# Fitting a nanobody to a STAS domain protein

The target was a STAS domain-containing protein from Sulfitobacter, possibly just one domain of it: MTCKIMLSDRLHSGKADDLIRLLAQKSGQDITIDGLKVLSVGARAAEILLRFQRFCLSSGHVFQIEASPDFVDDLRLMGMAEALLGGEQPL

The starting binder was a 124-residue nanobody: QVQLVESGGGLVQAGGSLRLSCAASRRNSGFADMAWFRQAPGKEREFVAKILIFIEETTYGDSVKGRFTISRDNAEYLVYLQMDSLKPEDTAVYYCAASSTPDKPYSSGDYDYWGQGTQVTVSS

In silico complex, binder last:
Amino acid sequence: MTCKIMLSDRLHSGKADDLIRLLAQKSGQDITIDGLKVLSVGARAAEILLRFQRFCLSSGHVFQIEASPDFVDDLRLMGMAEALLGGEQPL
Amino acid sequence: QVQLVESGGGLVQAGGSLRLSCAASRRNSGFADMAWFRQAPGKEREFVAKILIFIEETTYGDSVKGRFTISRDNAEYLVYLQMDSLKPEDTAVYYCAASSTPDKPYSSGDYDYWGQGTQVTVSS
């Protein structure tokens, strides 16, 4: 059963603790992150998502992000787009 | 209702090592933060180490930095405390604690769930 988690539109460092709490409550499941309303993401939030992805995958669960164009752009600027998005995209 | 269970305590000579384990009674307990505290007889409970569960970021008390390592098993909800270079001053009951809220707590009052403790005794 896939759990969908909706992200807020601005994921700056001040929201890091809220994001960690939200993700922890949904652990142990297949996860789809609904990032279609995201306008910006900071480096800390992106790192949290990356570490949560690794946690899901190491637990045998699926992790994927439905990312808005702005979300993708911010991840590319940080060098994280392939890690968070590309493992599930064909070339 | 979630319970935490510590194991691995015991008697060890100074300079020795022990590894403590903490297990939650239920998988997927929603914990964001797990920590170790200790309490020696007649003293206040002291923060030892904490780990953000899926982030794996660690924080240590000053008295144990460089000697103790907190870690997580790849299997969920198992947390270890590796204690090396043990000193008689490390003698205490060690408690596992957990919270669903990630923050910067060094206070025992910030933790919602507690184990019953395991005794560690370091002989000189």
């Amino acid at each position: 059963m896939t759990c969908k988690i909706m992200l807020s539109d601005r994921l700056h460092s001040g929201k890091a603790d809220d994001l960690i709490r939200l993700l922890a409550q949904k652990s142990g499941q297949d996860i789809t992150i609904d990032g279609l309303k995201v306008l910006s993401v900071g480096a800390r939030a992106a790192e949290i998502l990356l570490r949560f992805q690794r946690f899901c995958l190491s637990s045998g669960h699926v992790f994927q992000i439905e990312a808005s164009p702005d979300f993708v752009d911010d991840l590319r600027l940080m060098g994280m787009a392939e890690a968070l998005l590309g493992g599930e995209q064909p070339l | 209702q979630v319970q935490l269970v510590e194991s691995g305590g015991g008697l060890v000579q100074a300079g020795g090592s022990l590894r403590l384990s903490c297990a939650a009674s239920r998988r997927n307990s929603g914990f964001a933060d797990m920590a170790w505290f200790r309490q020696a007889p007649g003293k206040e409970r002291e923060f030892v180490a904490k780990i953000l569960i899926f982030i794996e970021e660690t924080t240590y008390g000053d008295s144990v930095k460089g000697r103790f390592t907190i870690s997580r098993d790849n299997a969920e909800y198992l947390v270890y405390l590796q204690m090396d270079s043990l000193k008689p001053e490390d003698t205490a009951v060690y408690y596992c604690a957990a919270s669903s809220t990630p923050d910067k707590p060094y206070s025992s009052g910030d933790y919602d769930y507690w184990g019953q403790g395991t005794q560690v005794t370091v002989s000189s």

The site was mostly helical, with target Ile20, Leu23, Ala24, Ile48, Phe52 and Phe55 forming a hydrophobic patch bordered by Arg21, Arg44, Arg51 and a loop containing Ser27. At the start, the binder's CDR2 laid Phe54 and Ile55 on this patch, and its Glu57 formed a salt bridge with target Arg44. Pro102 in CDR3 rested against target Asp17, Ile20 and Arg21.

All the structures and outcomes here were computed, and none was measured in an experiment. Numbering runs sequentially along each chain, without an antibody scheme. Mutations always belong to the binder, and each candidate was built on and compared with the best design so far, the template.

## 1. T101Y

With T101Y, predicted affinity stayed about level. Thr101 in CDR3 had only grazed target Arg21, and the tyrosine ring lay against it. However, binder Ile55 lost touch with target Ile48, and binder Glu57 came near the like-charged target Glu47. These effects may have cancelled, and the template stayed.

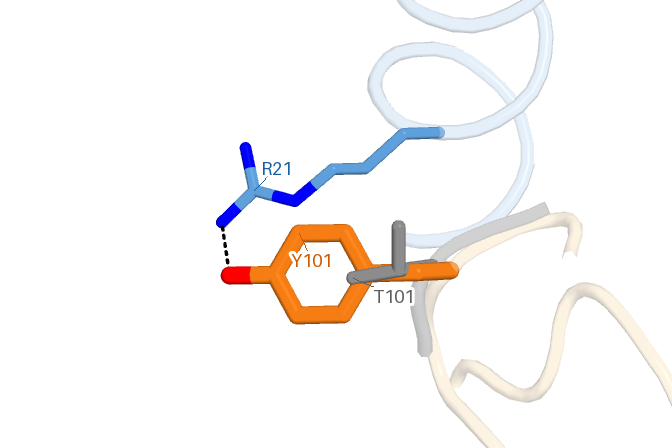
T101Y is shown beside target Arg21, with the old side chain gray, the new one orange and target residues blue. Here and below, any dashes link polar atoms that lie close in one sampled model; the text follows the consensus of the predictions, so the two can differ.

## 2. N28K/F54R/P102I

The N28K/F54R/P102I candidate ranked worse and could not be placed reliably on the target. In the template, CDR1's Asn28 hydrogen-bonded to the backbone of target Ser27, Phe54 covered the hydrophobic patch, and Pro102 met its edge. A charge on that patch was a likely problem, but the mutations could not be judged separately.

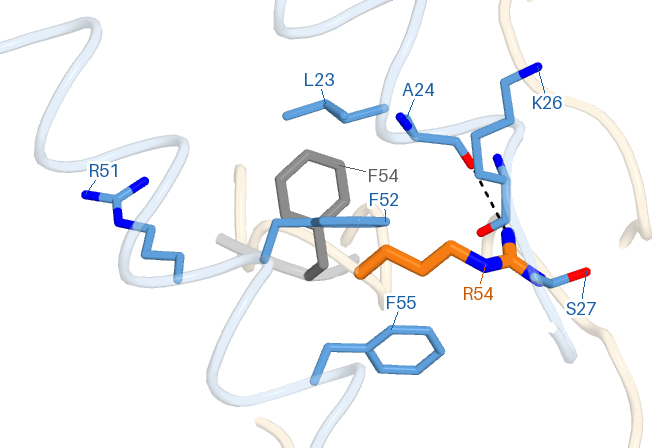
F54R is shown among target Leu23, Ala24, Arg51, Phe52 and Phe55.

## 3. E57I/S100D

E57I/S100D was a poorer predicted binder, with an uncertain pose. Isoleucine could not reproduce Glu57's salt bridge to target Arg44, while Ser100 in CDR3 had merely brushed target Arg21. The missing charge pair may have mattered, though it was not tested alone.

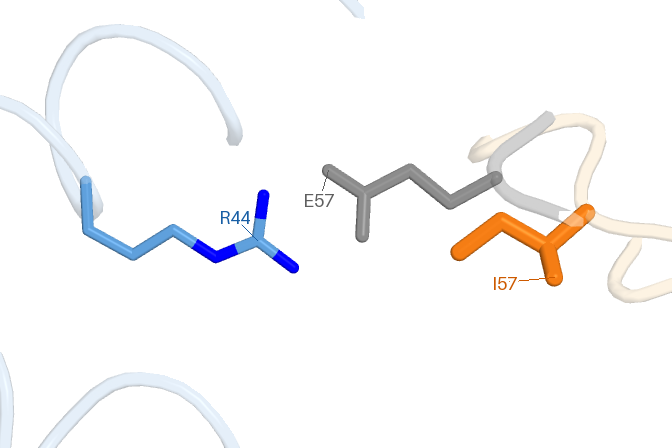
E57I is shown next to target Arg44.

## 4. F31T/F54P/D103P

Predicted affinity fell with F31T/F54P/D103P, and no dependable complex emerged. Phe31 in CDR1 and Asp103 in CDR3 had made only glancing contact with target Ala24 and Asp17, respectively. Losing the Phe54 ring seemed the larger cost, though either proline could also have distorted its loop.

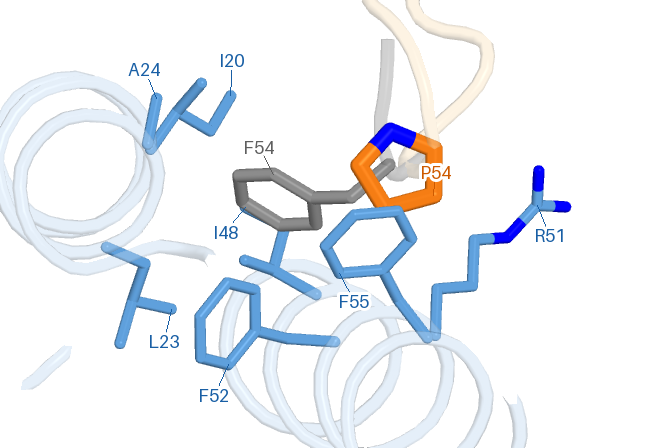
F54P is shown with target Ile20, Leu23, Ala24, Ile48, Phe52 and Phe55.

## 5. F54L/E57R

F54L/E57R was predicted to bind worse, and its position on the target was unresolved. Leucine kept position 54 hydrophobic but offered less surface than phenylalanine. Arginine at 57 put a positive charge where glutamate had paired with target Arg44. Either could have been responsible.

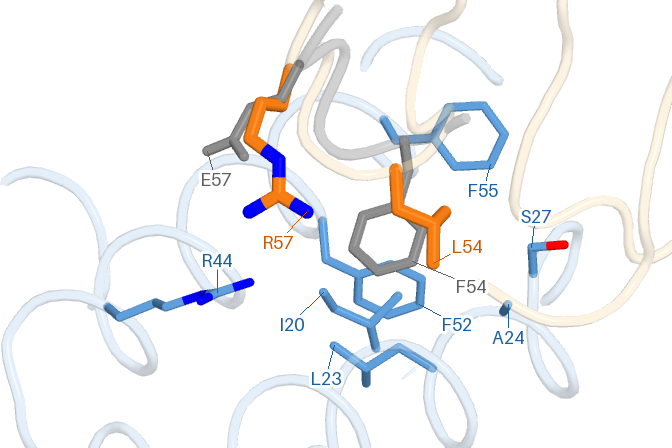
F54L/E57R is shown with target Ile20, Leu23, Arg44, Phe52 and Phe55.

## 6. F54K

F54K on its own ranked worse, leaving no trustworthy pose. This isolated the side chain that had touched target Ile20, Leu23, Ala24, Ile48, Phe52 and Phe55. Lysine is flexible and costly to bury, so the result suggested that the patch needed a broad, nonpolar partner.

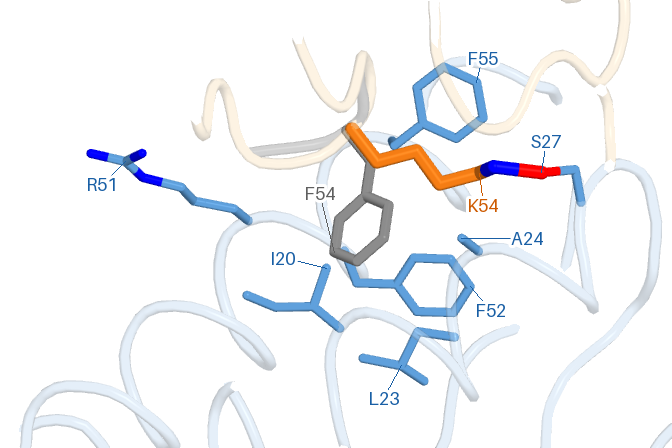
F54K is shown among target Ile20, Leu23, Ala24, Phe52 and Phe55.

## 7. G30Y

G30Y made a poorer predicted binder that found no clear placement. Gly30 in CDR1 had skimmed target Ala24 and Gln25. A tyrosine may have lacked room there, or the loop may have needed backbone angles that favor glycine.

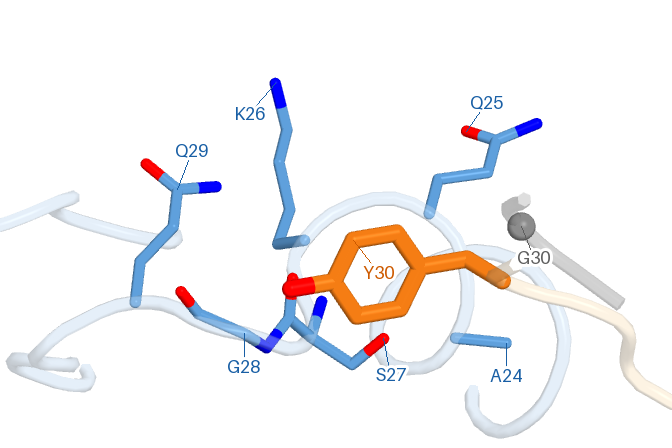
G30Y is laid onto the template's pose near target Ala24, Gln25 and Ser27.

## 8. S99V

Predicted affinity rose with S99V, which became the template. Neither serine nor valine at this CDR3 position touched the target consistently, yet the pose shifted. Binder Glu57 switched its salt bridge from target Arg44 to Arg21, and binder Leu52 and Pro102 settled against target Ala24. In the framework, Arg72 left target Phe55 and Tyr77 lost its hydrogen bond to target Ser27. The effect was presumably indirect, perhaps through the shape of CDR3.

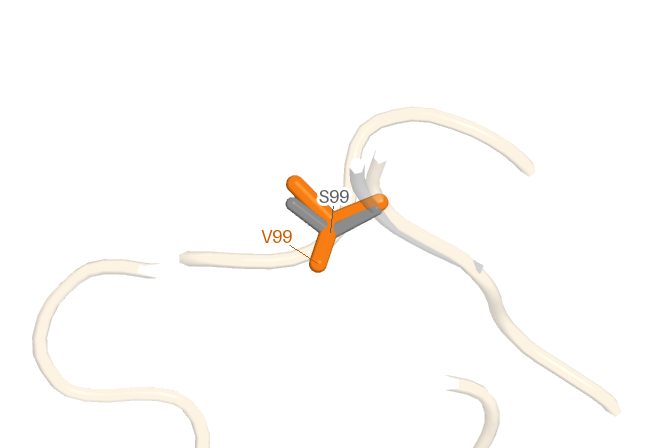
S99V is shown with the old binder laid onto the new pose and no target residue close enough to draw.

## 9. P102G

P102G was a better predicted binder and was carried forward. Proline had leaned on target Ala24, whereas glycine made a backbone-to-backbone hydrogen bond with it and another from its own backbone to target Ser27. Next door, binder Asp103 gained a salt bridge with target Arg21. Proline restricts the chain and has no amide hydrogen, so removing it plausibly freed the backbone to pair with the target.

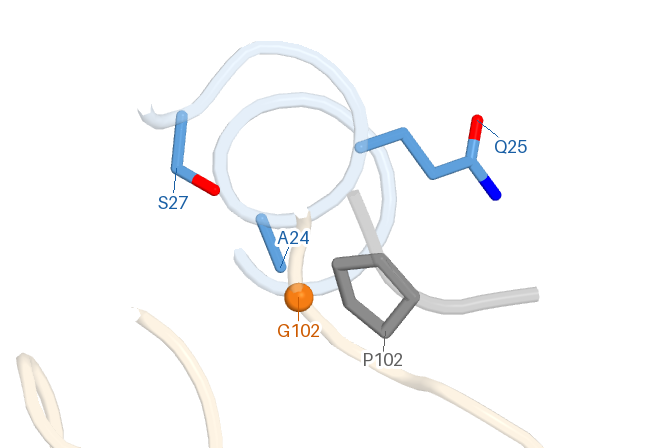
P102G is shown beside target Ala24, Gln25 and Ser27.

## 10. G30I

G30I ranked far worse, and the complex could no longer be modelled with confidence. In the shifted pose, Gly30 lay lightly against target Phe55 and Ser59. Bulky replacements had now fared poorly in both poses, consistent with a need for glycine's small size or flexibility.

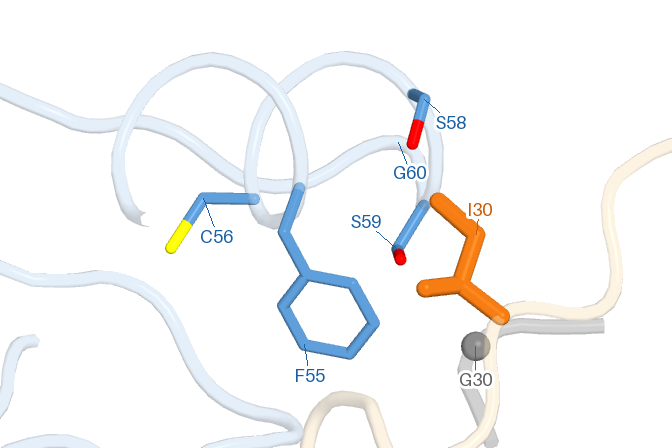
G30I is laid onto the template's pose near target Phe55, Ser58 and Ser59.

## 11. F54D/G102I

Predicted affinity fell sharply with F54D/G102I, which had no reliable pose. Aspartate brought a charge to the position covering the hydrophobic patch. Isoleucine added a branched side chain where Gly102 had approached target Ala24 and Ser27 closely. Both were plausible causes.

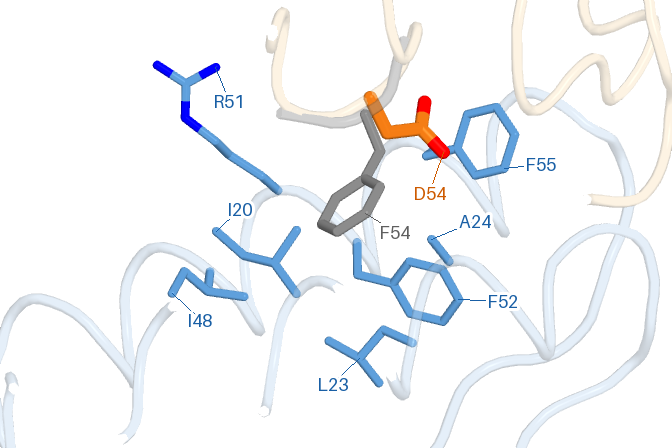
F54D is laid onto the template's pose among target Ile20, Leu23, Ala24, Phe52 and Phe55.

## 12. F54R/T101W

F54R/T101W was a much poorer predicted binder, without a settled placement. Thr101 had rested on target Gln25, where tryptophan may have been too large. Arginine at 54 again put a charge on the hydrophobic patch, close to target Arg51, and the earlier lysine result made it the likelier cause.

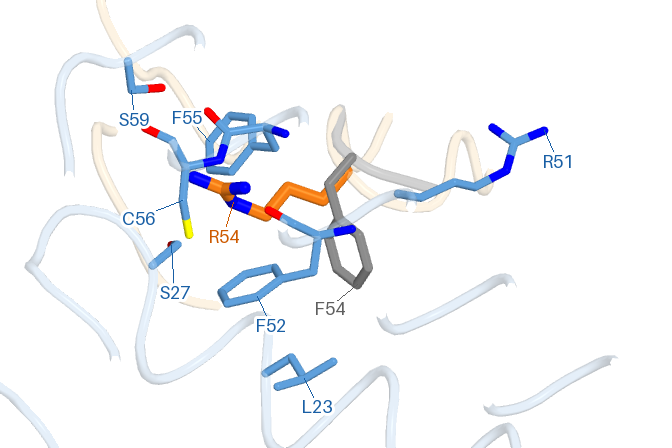
F54R is laid onto the template's pose near target Leu23, Arg51, Phe52 and Phe55.

## 13. F31D/I55F/E56Y

The F31D/I55F/E56Y candidate was predicted to bind far worse, and its pose was uncertain. Ile55 had fitted against target Ile20, Ile48 and Arg51, while Phe31 and Glu56 had brushed target Phe55 and Arg51, respectively. Adjacent new rings may have crowded CDR2, but the aspartate could also have contributed.

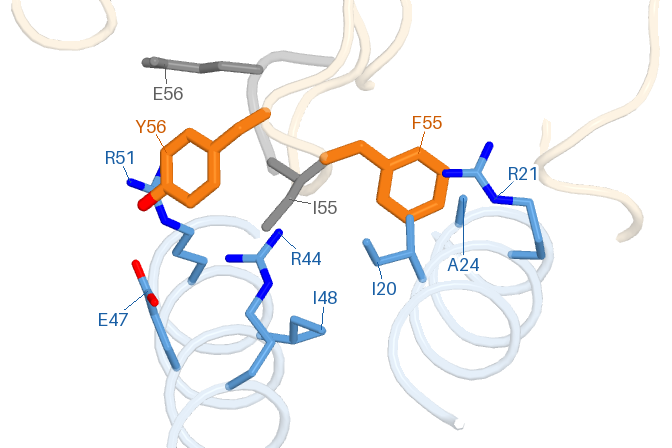
I55F/E56Y is laid onto the template's pose near target Ile20, Ile48 and Arg51.

## 14. E56D/S100R/T101S

E56D/S100R/T101S ranked better and became the template. Where Glu56 had hardly reached target Arg51, the shorter aspartate formed a salt bridge. Position 100 went from a backbone hydrogen bond with target Ser27 to light contact with Ser27 and Gly28. Position 101 came off target Gln25 and just grazed Ser27. The salt bridge was an appealing explanation, but no variant isolated it.

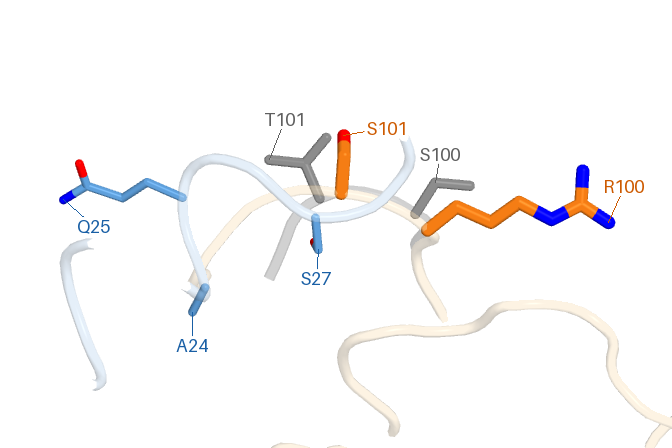
S100R/T101S is shown beside target Ala24, Gln25 and Ser27.

## 15. I55L

With I55L, predicted affinity fell steeply. Leucine kept contact with target Ile20 and Arg51 but not Ile48. Binder Glu57 lost its salt bridge to target Arg21, and binder Gly102 its hydrogen bond to target Ser27. A new contact between binder Asn28 and target Ser58 did not compensate, nor did Glu57 moving away from target Asp17. Ile48 alone hardly explained the drop, since T101Y had lost that contact harmlessly. Isoleucine's branch near the backbone may have helped position CDR2.

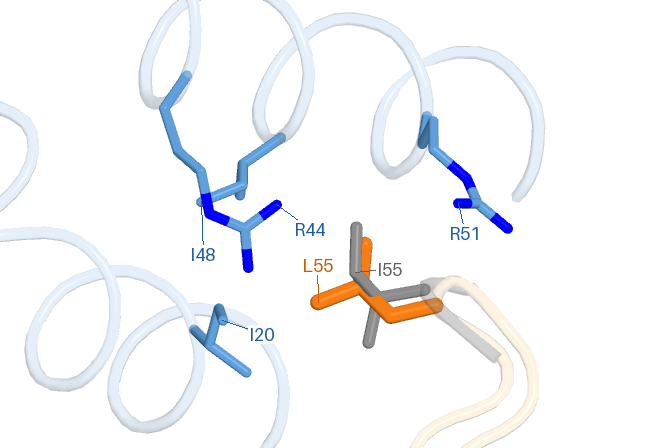
I55L is shown among target Ile20, Arg44, Ile48 and Arg51.

## 16. I55L/S108P

I55L/S108P also ranked far worse. Leucine again missed target Ile48, and CDR3 position 108 stayed clear of the target as either serine or proline. Binder Phe54 came away from target Ile20 and Ile48, and binder Leu52 from target Ala24. Leucine had caused a large drop by itself, and the proline did not rescue it.

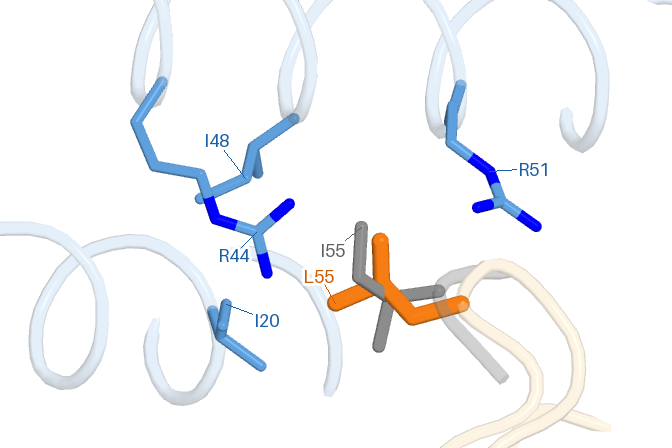
I55L, from the double mutant, is shown with target Ile20, Ile48 and Arg51.

## 17. N28I/F31S/F54M

N28I/F31S/F54M was a far poorer predicted binder and yielded no credible pose. Asn28 and Phe31 had been marginal contacts for target Ser58 and Phe55, respectively. Phe54 had covered the patch and hydrogen-bonded through its backbone to target Arg51. Flexible methionine may have been a poor substitute for a flat ring, though the CDR1 mutations clouded that reading.

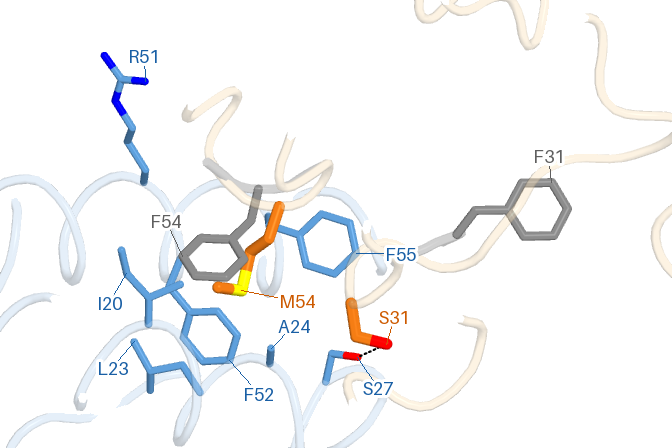
F31S/F54M is shown with target Ile20, Leu23, Ala24, Phe52 and Phe55.

## 18. A32V/D33F

A32V/D33F was predicted to bind better and took over as the template. In CDR1, Ala32 had only skimmed target Ser27 and Phe55, whereas valine nestled against both and against Ala24. Asp33 had had no steady partner, and phenylalanine just reached target Ala24. Binder Asn28 settled onto target Ser58 and Ser59, and binder Ser101 onto target Gln25, although binder Leu52 left target Ala24 and binder Phe54 left target Ile48. Fuller hydrophobic coverage probably helped, with the credit belonging to the pair.

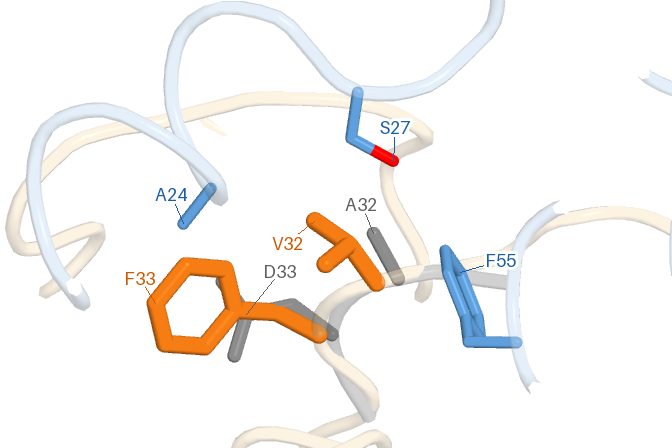
A32V/D33F is shown beside target Ala24, Ser27 and Phe55.

## 19. G102N/K104D

G102N/K104D ranked about the same, so the template was kept. Asparagine preserved the backbone hydrogen bond with target Ala24, suggesting that glycine was not essential to it. In CDR3, Lys104 had made no lasting contact, and aspartate only brushed target Arg21. Binder Asp103 gained a backbone hydrogen bond to that arginine, but binder Ser101 left target Gln25 and binder Glu57 neared the like-charged target Asp17.

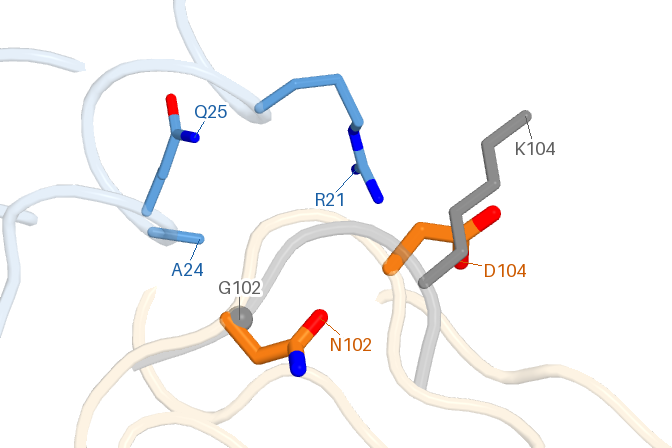
G102N/K104D is shown with target Arg21, Ala24 and Gln25.

## What the target wanted

The best design was candidate 18, which carried A32V/D33F/E56D/S99V/S100R/T101S/P102G: QVQLVESGGGLVQAGGSLRLSCAASRRNSGFVFMAWFRQAPGKEREFVAKILIFIDETTYGDSVKGRFTISRDNAEYLVYLQMDSLKPEDTAVYYCAAVRSGDKPYSSGDYDYWGQGTQVTVSS

It ranked far better than the start, with a confidently predicted interface.

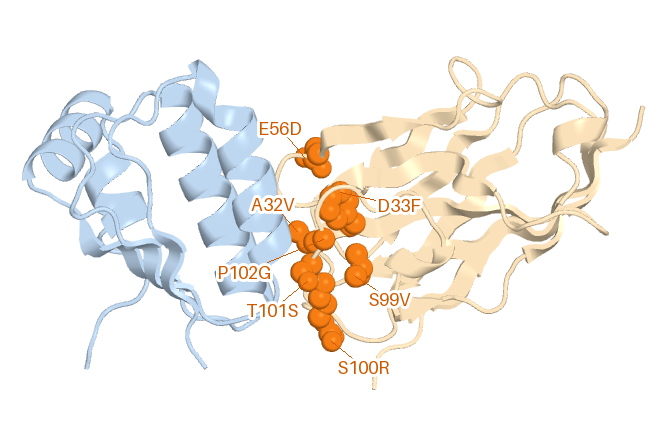
The whole final complex is shown with the target pale blue, the binder pale orange and the side chains that differ from the start as orange spheres.

The predictions favored a hydrophobic center, with binder Phe54 on target Ile20, Leu23, Ala24, Phe52 and Phe55, supported by Ile53, Ile55 and Val32. Around it, they favored acidic side chains facing the target's arginines: binder Asp56 with Arg51, and binder Asp103 with Arg21. Hydrogen bonds secured the rim, from the binder's backbone at 100 and 102 to target Ser27 and Ala24, and from binder Asn28 to the backbone of target Ser58. Valine at 99 helped without touching the target, and position 102 did well with glycine or, alongside K104D, asparagine.

The predictions disfavored bulk at binder position 30, proline at 102 in the shifted pose, and even the conservative swap to leucine at 55. Every candidate that replaced Phe54 ranked worse, though only lysine was tested alone, so the safest course was to keep that ring and build around it.